A leucine on one helix of the target lay at the centre of the binding site, with side chains from two of the binder's helices gathered around it. The target was a lipocalin/cytosolic fatty-acid binding domain-containing protein from Campylobacter blaseri, and the starting design was a 68-residue minibinder. Every structure and binding outcome described here came from computation, not experiment.

Target sequence: MLSIFTCLRNSFLFGTLLVILGGCAINSDFEPKKSVKNFNIYEFSGSWYEIANLDENLDEKNIKINFSIDKKDNIKIVKNYMDSKNSIAKREYSAKIVNENNNTILEVFRFLGVKERFSIAKIDGYKYAMLYGGDKIHILSRTKTLPELMKVVYLNHAKKDGYDVSKIQMVIQE

Starting design: SPAERRARREARRLLRQASRAYEASGSTNPFDLVSPYQEVLAGVLGDPILAAAVTDIGAGRLERVFAN

Folding the sequences together gives this model.
Amino acid sequence: MLSIFTCLRNSFLFGTLLVILGGCAINSDFEPKKSVKNFNIYEFSGSWYEIANLDENLDEKNIKINFSIDKKDNIKIVKNYMDSKNSIAKREYSAKIVNENNNTILEVFRFLGVKERFSIAKIDGYKYAMLYGGDKIHILSRTKTLPELMKVVYLNHAKKDGYDVSKIQMVIQE
Amino acid sequence: SPAERRARREARRLLRQASRAYEASGSTNPFDLVSPYQEVLAGVLGDPILAAAVTDIGAGRLERVFAN
């Protein structure tokens, strides 16, 4: 009770909703939604731009995420973005692929042992992708743009999965 | 409405024409269909009823093609 309350209260000050108890990941009770089959992490590797998201309080611009894989199949994630104060920022994470009931889950390890789990909802030609992280959505493209028809396809898919797509916001990409 | 029915007929015609061009290109990658469909939409943005029909029908066709 108290630790949950502190976790929620501190989300605006430190982004620490994810951090308070180490094992209290924001989507630790996340039940993965159906995700793609035959996911190929090597095809997914490289740079992605975040074009749109469903993520409350996100005020980040120019979000670029690089996925790299070492010879031991360890996944490294480098997120570059501009923060709400227009400063260049960088975050680095490790990750692994977990397969559960034929769903592909990207399990991202954050600071202090916090884990975040994303299901791979859509992969289209490894040019466009949509990831779910609990109540959050991330729409990615290899370029700074997403074709309007692909946006409609992804919003329709997310709506069928129960998300409130009216809350999806576009990420500024300069 | 009659205008919406006309727009949907025209949208289907334009998207079929784009699909034929894709087929004639010899591509075996179904995701190559996105660009020609997006070009159809771009060409009709000045007609909101037609643009809406192209968007709806085009997204539906892409979704079905990608599911196969």
């Amino acid at each position: 009770m108290l630790s949950i309350f502190t976790c929620l209260r501190n989300s605006f000050l430190f982004g620490t909703l994810l951090v308070i108890l180490g094992g209290c990941a924001i989507n630790s009770d996340f039940e993965p939604k159906k995700s793609v089959k035959n996911f190929n992490i090597y095809e997914f590797s490289g740079s992605w731009y975040e074009i749109a998201n469903l993520d409350e309080n996100l005020d980040e611009k120019n979000i670029k995420i690089n996925f790299s894989i070492d010879k031991k199949d360890n996944i490294k994630i480098v997120k570059n973005y501009m923060d709400s104060k227009n400063s260049i920022a960088k975050r680095e994470y490790s990750a692994k692929i977990v397969n559960e009931n034929n769903n592909t889950i990207l399990e991202v390890f954050r600071f202090l042992g916090v884990k975040e789990r994303f299901s791979i909802a859509k992969i289209d030609g490894y040019k466009y992708a949509m990831l779910y992280g609990g109540d959050k959505i991330h729409i990615l493209s290899r370029t700074k743009t997403l074709p309007e028809l692909m946006k409609v396809v992804y919003l329709n898919h997310a709506k069928k999965d129960g998300y409130d797509v009216s809350k999806i916001q576009m990420v500024i990409q300069e | 409405s009659p205008a919406e029915r006309r727009a949907r007929r025209e949208a289907r015609r334009l998207l079929r024409q784009a699909s034929r061009a894709y087929e004639a290109s010899g591509s075996t990658n179904p995701f190559d269909l996105v660009s020609p469909y997006q070009e159809v939409l771009a060409g009709v943005l000045g007609d909101p009823i037609l643009a809406a029909a192209v968007t709806d029908i085009g997204a539906g066709r892409l979704e079905r093609v990608f599911a196969n």

That leucine, target L149, was met by Y37, Q38 and L41 from binder helix 2 and by T55 and L62 from helix 3. With P147, M150, V152 and V153 it formed a nonpolar patch on the target, bordered by charged residues such as D124, E148 and K160. All target residues named below are numbered above 120, and all lower numbers belong to the binder.

## Round 1: R5E and Q38E

R5E with Q38E, compared with the starting design, was predicted to preserve affinity. Position 5, in helix 1, made no lasting target contact in either form. Glutamate at 38 kept the glutamine's hydrogen bonds to the backbone of target E148 and L149, plausibly because both side chains place an acceptor oxygen at the same reach. The starting sequence remained the working design.

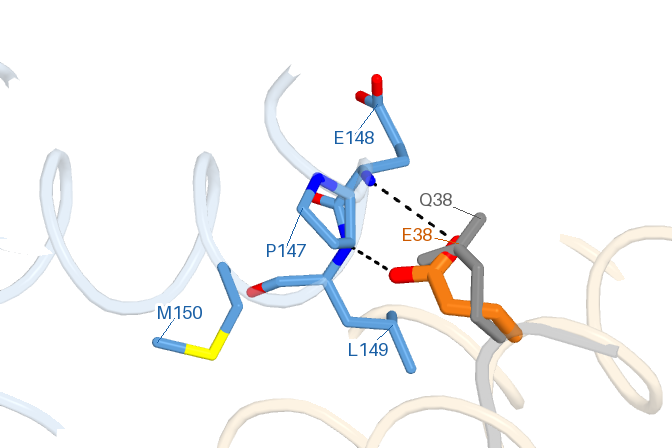
Q38E beside target P147, E148, L149 and M150, with the old side chain gray, the new one orange and target residues blue. Dashes in these pictures mark polar contacts in a single prediction; only those that persist from model to model count as bonds in the text.

## Round 2: V34W and Q38R

The binder was changed by V34W and Q38R, and a large impairment of predicted binding followed. In helix 2, V34 had rested against target P147 and M150 while Q38 bonded to the adjacent backbone. The variant could not be placed reliably. Tryptophan may have been too bulky, and the arginine side chain cannot accept hydrogen bonds, but neither effect was isolated.

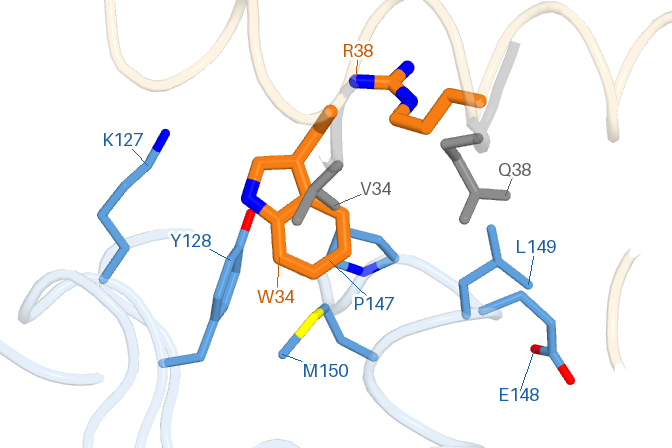
V34W and Q38R overlaid on the earlier pose, near target P147, E148, L149 and M150.

## Round 3: T55V and A59Y

Next came T55V and A59Y in helix 3, which lowered the predicted affinity. Where A59 had touched only target V152, tyrosine reached M150 and V153 and hydrogen-bonded to K122 and D124. However, the binder shifted: positions 55 and 62 lost target L149, and V34 lost M150. The new bonds apparently did not repay the disturbed packing.

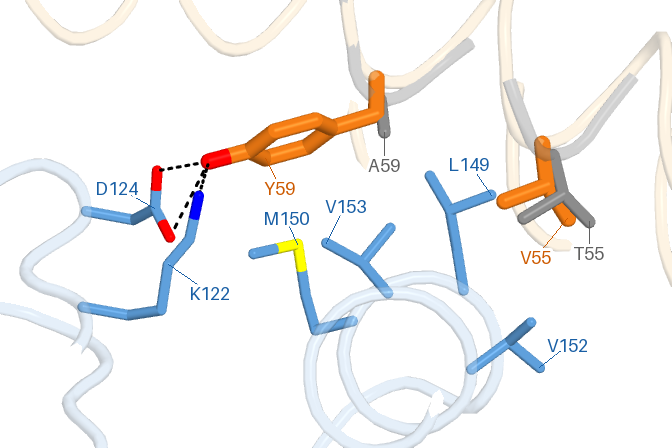
A59Y and T55V near target K122, D124, L149 and V152, with the old binder overlaid on the new pose.

## Round 4: F31V and Y37W

For F31V with Y37W, both in helix 2, the computed verdict was strongly beneficial. F31 had contacted target D124 and G125, and valine added K127 and Y128, perhaps because a compact side chain settled more closely against this turn. W37 only grazed target L149, which tyrosine had packed against. Elsewhere, L62 gained target V153, E63 gained a hydrogen bond to N156, and T55 lost L149. Both changes entered the working design.

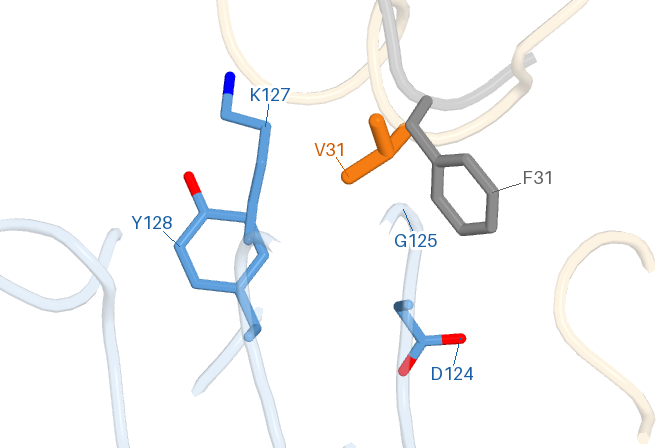
F31V against target D124, G125, K127 and Y128.

## Round 5: V31F and S35A

V31F with S35A produced much looser predicted binding than the new working design. The restored phenylalanine kept target D124 and G125 but gave up K127 and Y128, while position 35 had no stable contact before or after. The lost packing was a plausible cause, although S35A could have contributed.

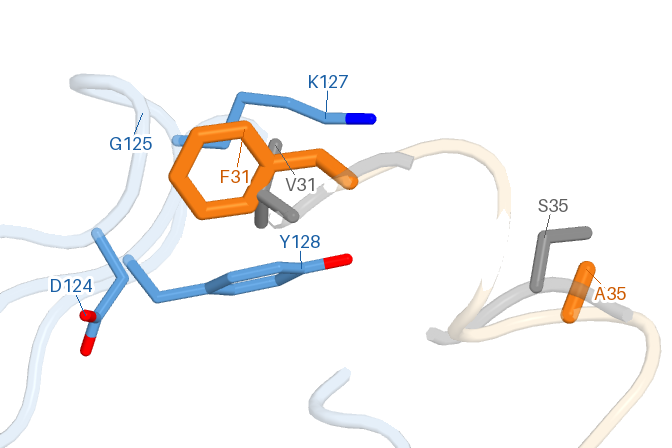
V31F and S35A with target D124, G125, K127 and Y128.

## Round 6: V31F and G58A

V31F with G58A was predicted to reduce affinity sharply. No dependable bound arrangement emerged, so the fate of the contacts at 31 was unknown. G58, in helix 3, had not engaged the target, though an added methyl group might have disturbed the binder's own packing.

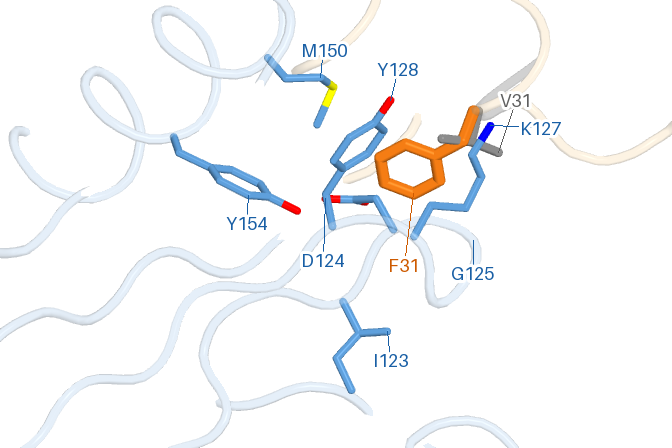
V31F overlaid on the earlier pose, near target D124, G125, K127 and Y128.

## Round 7: V31F and P36L

Helix 2 was changed by V31F and P36L, with no net effect on predicted binding. This time phenylalanine retained all of valine's partners, including target K127 and Y128, suggesting that reaching them mattered more than residue identity. Position 36 stayed off the interface. Q38 and T55 gained packing on target L149, while Q38 lost its bond to E148 and L62 lost V153. Neither change was kept.

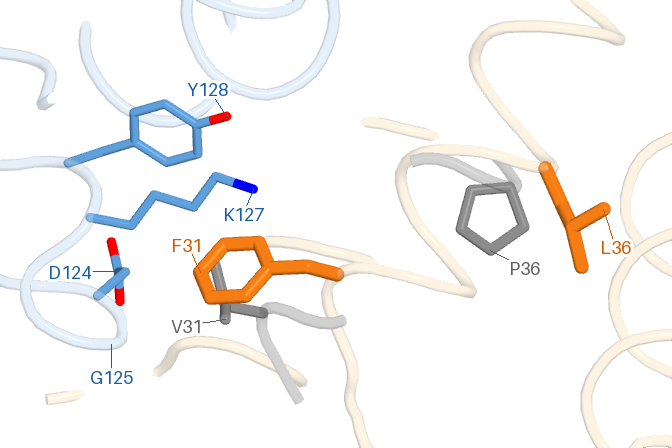
V31F and P36L with target D124, G125, K127 and Y128.

## Round 8: Q17R and P36L

With Q17R in helix 1 and P36L in helix 2, modelled affinity was greatly lowered. Neither position held a target contact in either form, yet V31 lost target D124 and G125. The contacts did not explain how this indirect effect arose.

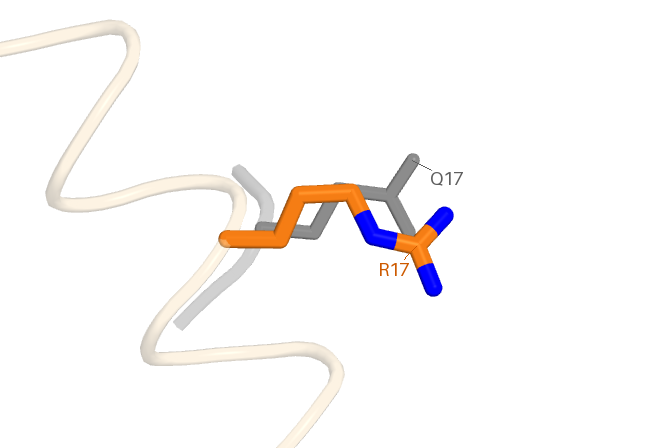
Q17R, with no target residue close enough to be drawn.

## Round 9: V54I and L62V

The computed verdict on V54I with L62V, in helix 3, was strongly detrimental. Position 54 merely brushed target L149 as either residue. Valine at 62 kept V153 but exchanged L149 for M150, while F66 lost M150 and E63 lost its bond to N156. Leucine's extra length may have been needed to span L149 and V153.

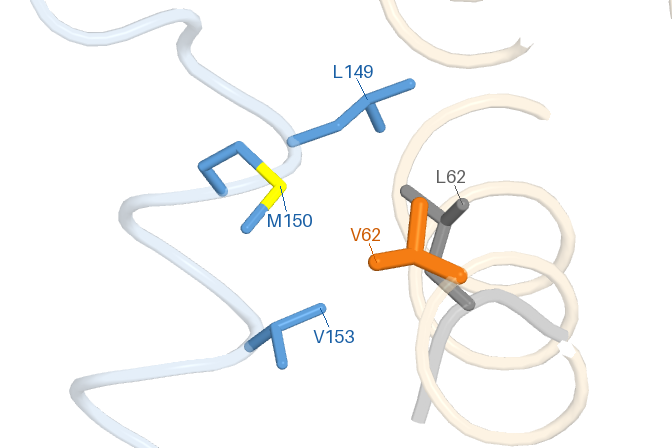
L62V against target L149, M150 and V153.

## Round 10: V31F and P36D

V31F with P36D produced far looser modelled binding. The variant had no trustworthy placement from which to read contacts. Since V31F had been tolerated alongside leucine at 36, aspartate appeared the poorer partner, possibly through its charge or its weaker preference for helices.

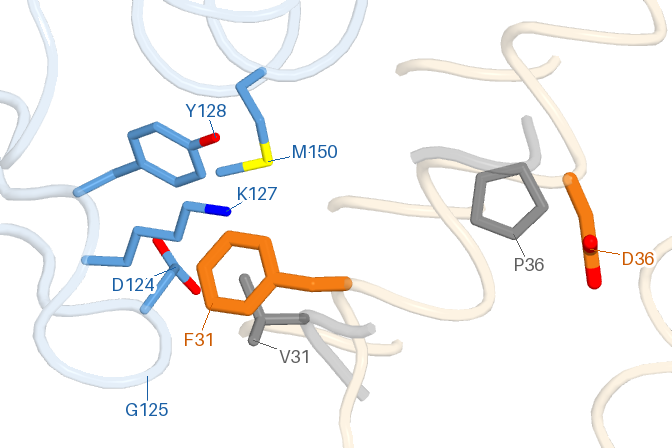
V31F and P36D with target D124, G125, K127, Y128 and M150.

## Round 11: Q38Y and L62Y

Q38Y with L62Y was predicted to reduce affinity severely. Q38 had bonded to the backbone of target E148 and L149, and L62 had lain against L149 and V153. No convincing complex was obtained, perhaps because these close-fitting positions lacked room for aromatic rings.

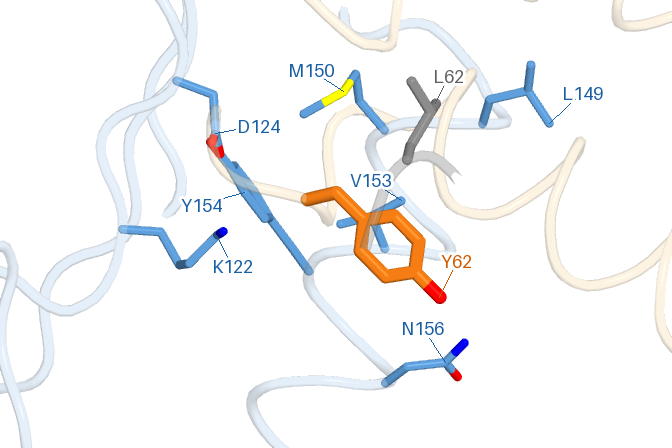
L62Y overlaid on the earlier pose, near target L149, M150, V153 and Y154.

## Round 12: L41Y and E63G

The binder was changed by L41Y and E63G, and predicted binding was impaired. Tyrosine at 41 kept target E148 but lost L149. Glycine at 63 removed a salt bridge to K160 and a hydrogen bond to N156, and scarcely reached V153. Either change could have outweighed the return of T55 to target L149.

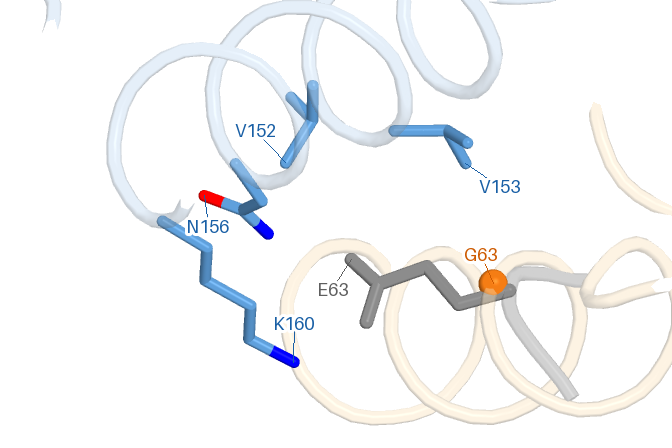
E63G beside target V152, V153, N156 and K160.

## Round 13: Q38M and V54I

This round paired Q38M with V54I, and the expected affinity was lowered. Methionine packed against target P147, E148 and L149 but lacked glutamine's hydrogen bonds to the backbone, a likely source of the cost. Position 54 still only skimmed L149. W37 gained packing on that leucine, whereas L41 lost it and V31 lost target K127.

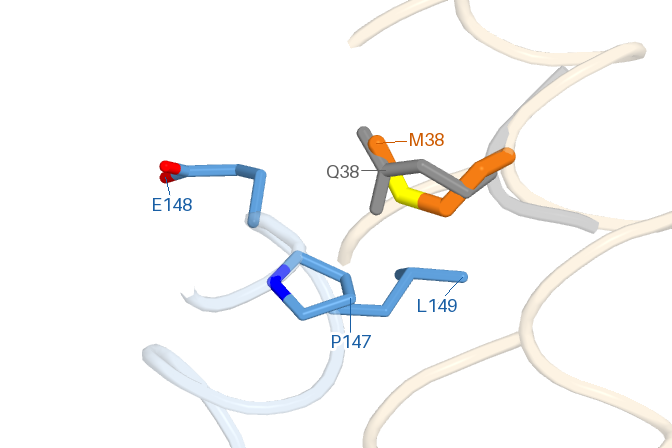
Q38M against target P147, E148 and L149.

## Round 14: W37Y and F66L

For W37Y with F66L, the computed verdict was beneficial. Position 37 remained at the margin of target L149. Near the end of helix 3, leucine kept phenylalanine's contacts with target D124 and M150, and its backbone gained a hydrogen bond to K122, possibly because the smaller side chain allowed a closer approach. T55 also regained L149. Both changes were carried into the working design.

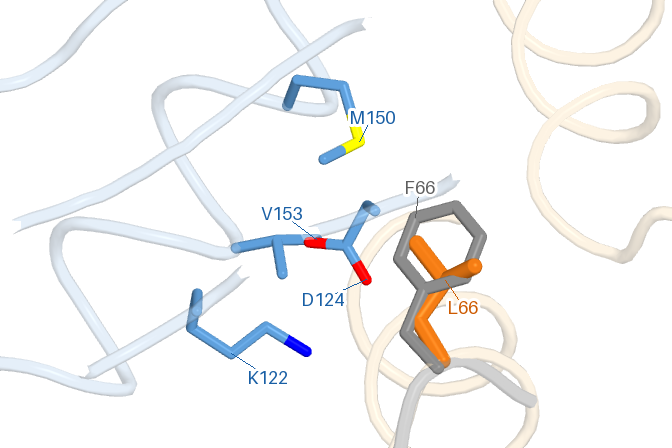
F66L beside target K122, D124, M150 and V153.

## Round 15: V31N and Q38V

V31N with Q38V produced much looser predicted binding than the updated working design. The variant's position on the target was uncertain. Valine at 38 could not supply side-chain hydrogen bonds to target E148 and L149, and polar asparagine may have been ill suited to the packing that V31 had provided.

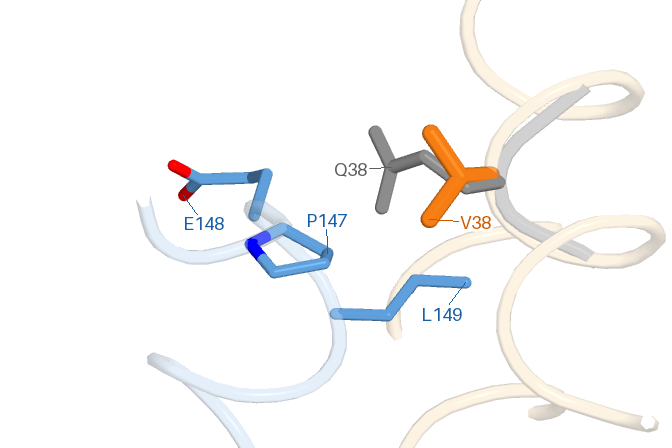
Q38V overlaid on the earlier pose, near target P147, E148 and L149.

## Round 16: V34S and Q38Y

V34S with Q38Y was predicted to reduce affinity greatly. Again, no reliable complex was found. Serine presumably covered target P147 and M150 less well than valine, and tyrosine was unlikely to reproduce glutamine's hydrogen-bonding geometry.

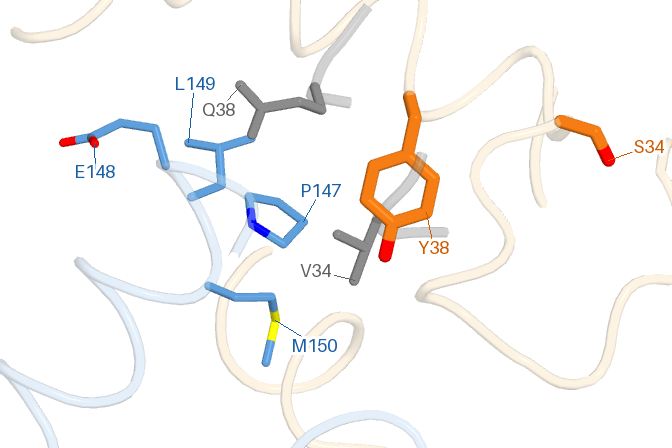
Q38Y and V34S overlaid on the earlier pose, near target P147, E148, L149 and M150.

## Round 17: T55I and L66F

Helix 3 was changed by T55I and L66F, and an impairment of modelled binding followed. Phenylalanine kept target D124 and M150, but the backbone bond to K122 disappeared. Position 55 moved from target L149 to V152, L41 also lost L149, and Q38 lost its bond to E148. Either change may have been responsible, and neither was kept.

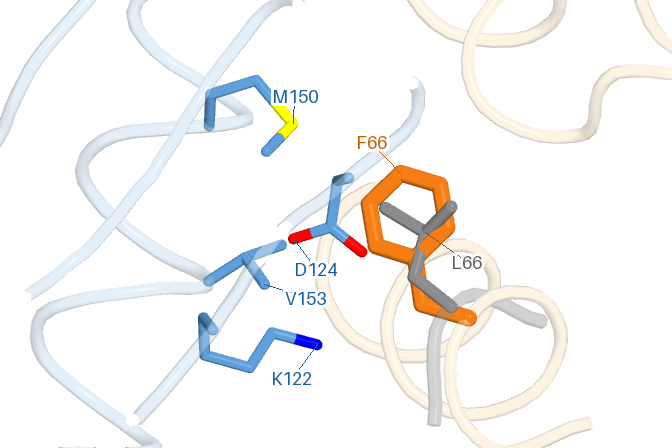
L66F beside target K122, D124, M150 and V153.

## The final design and the target's preferences

The best design overall came from round 14: SPAERRARREARRLLRQASRAYEASGSTNPVDLVSPYQEVLAGVLGDPILAAAVTDIGAGRLERVLAN

It differed from the start only by F31V and F66L, since position 37 had returned to tyrosine. It was predicted to bind far better than the start, through a confidently modelled interface that also included a hydrogen bond from binder N68 to the backbone of target A121.

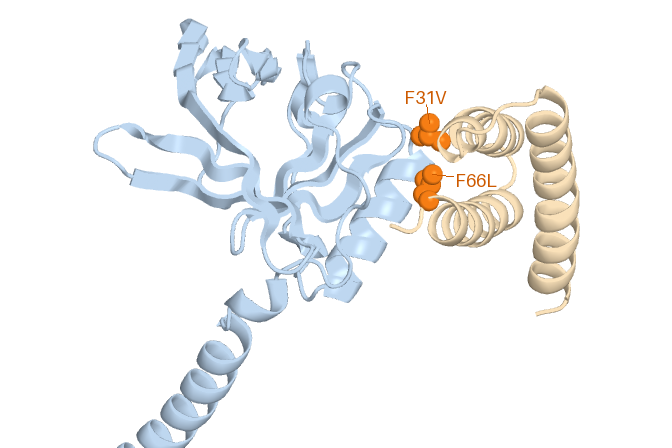
The final complex, with the target pale blue, the binder pale orange and the side chains changed by F31V and F66L as orange spheres.

Because changes came in pairs, the preferences of single positions remained inferences. In binder helix 2, the predictions favored a compact nonpolar residue at 31 that reached target K127 and Y128 as well as D124 and G125, which phenylalanine did only once. At 38 they favored a hydrogen-bond acceptor of glutamine's length, facing the backbone of target E148 and L149, with aliphatic V34 and L41 on either side. In helix 3 they favored small residues at 55 and 59, leucine at 62 across target L149 and V153, glutamate at 63 for N156 and K160, and leucine at 66 against D124 and M150.

The predictions disfavored variants that put arginine, tyrosine or a nonpolar residue at 38, removed the side chain at 63, made 34 polar or shortened 62. Every variant that introduced an aromatic ring at 34, 41, 59 or 62 also fared worse, suggesting that this site was better served by modest, closely fitted side chains than by added bulk.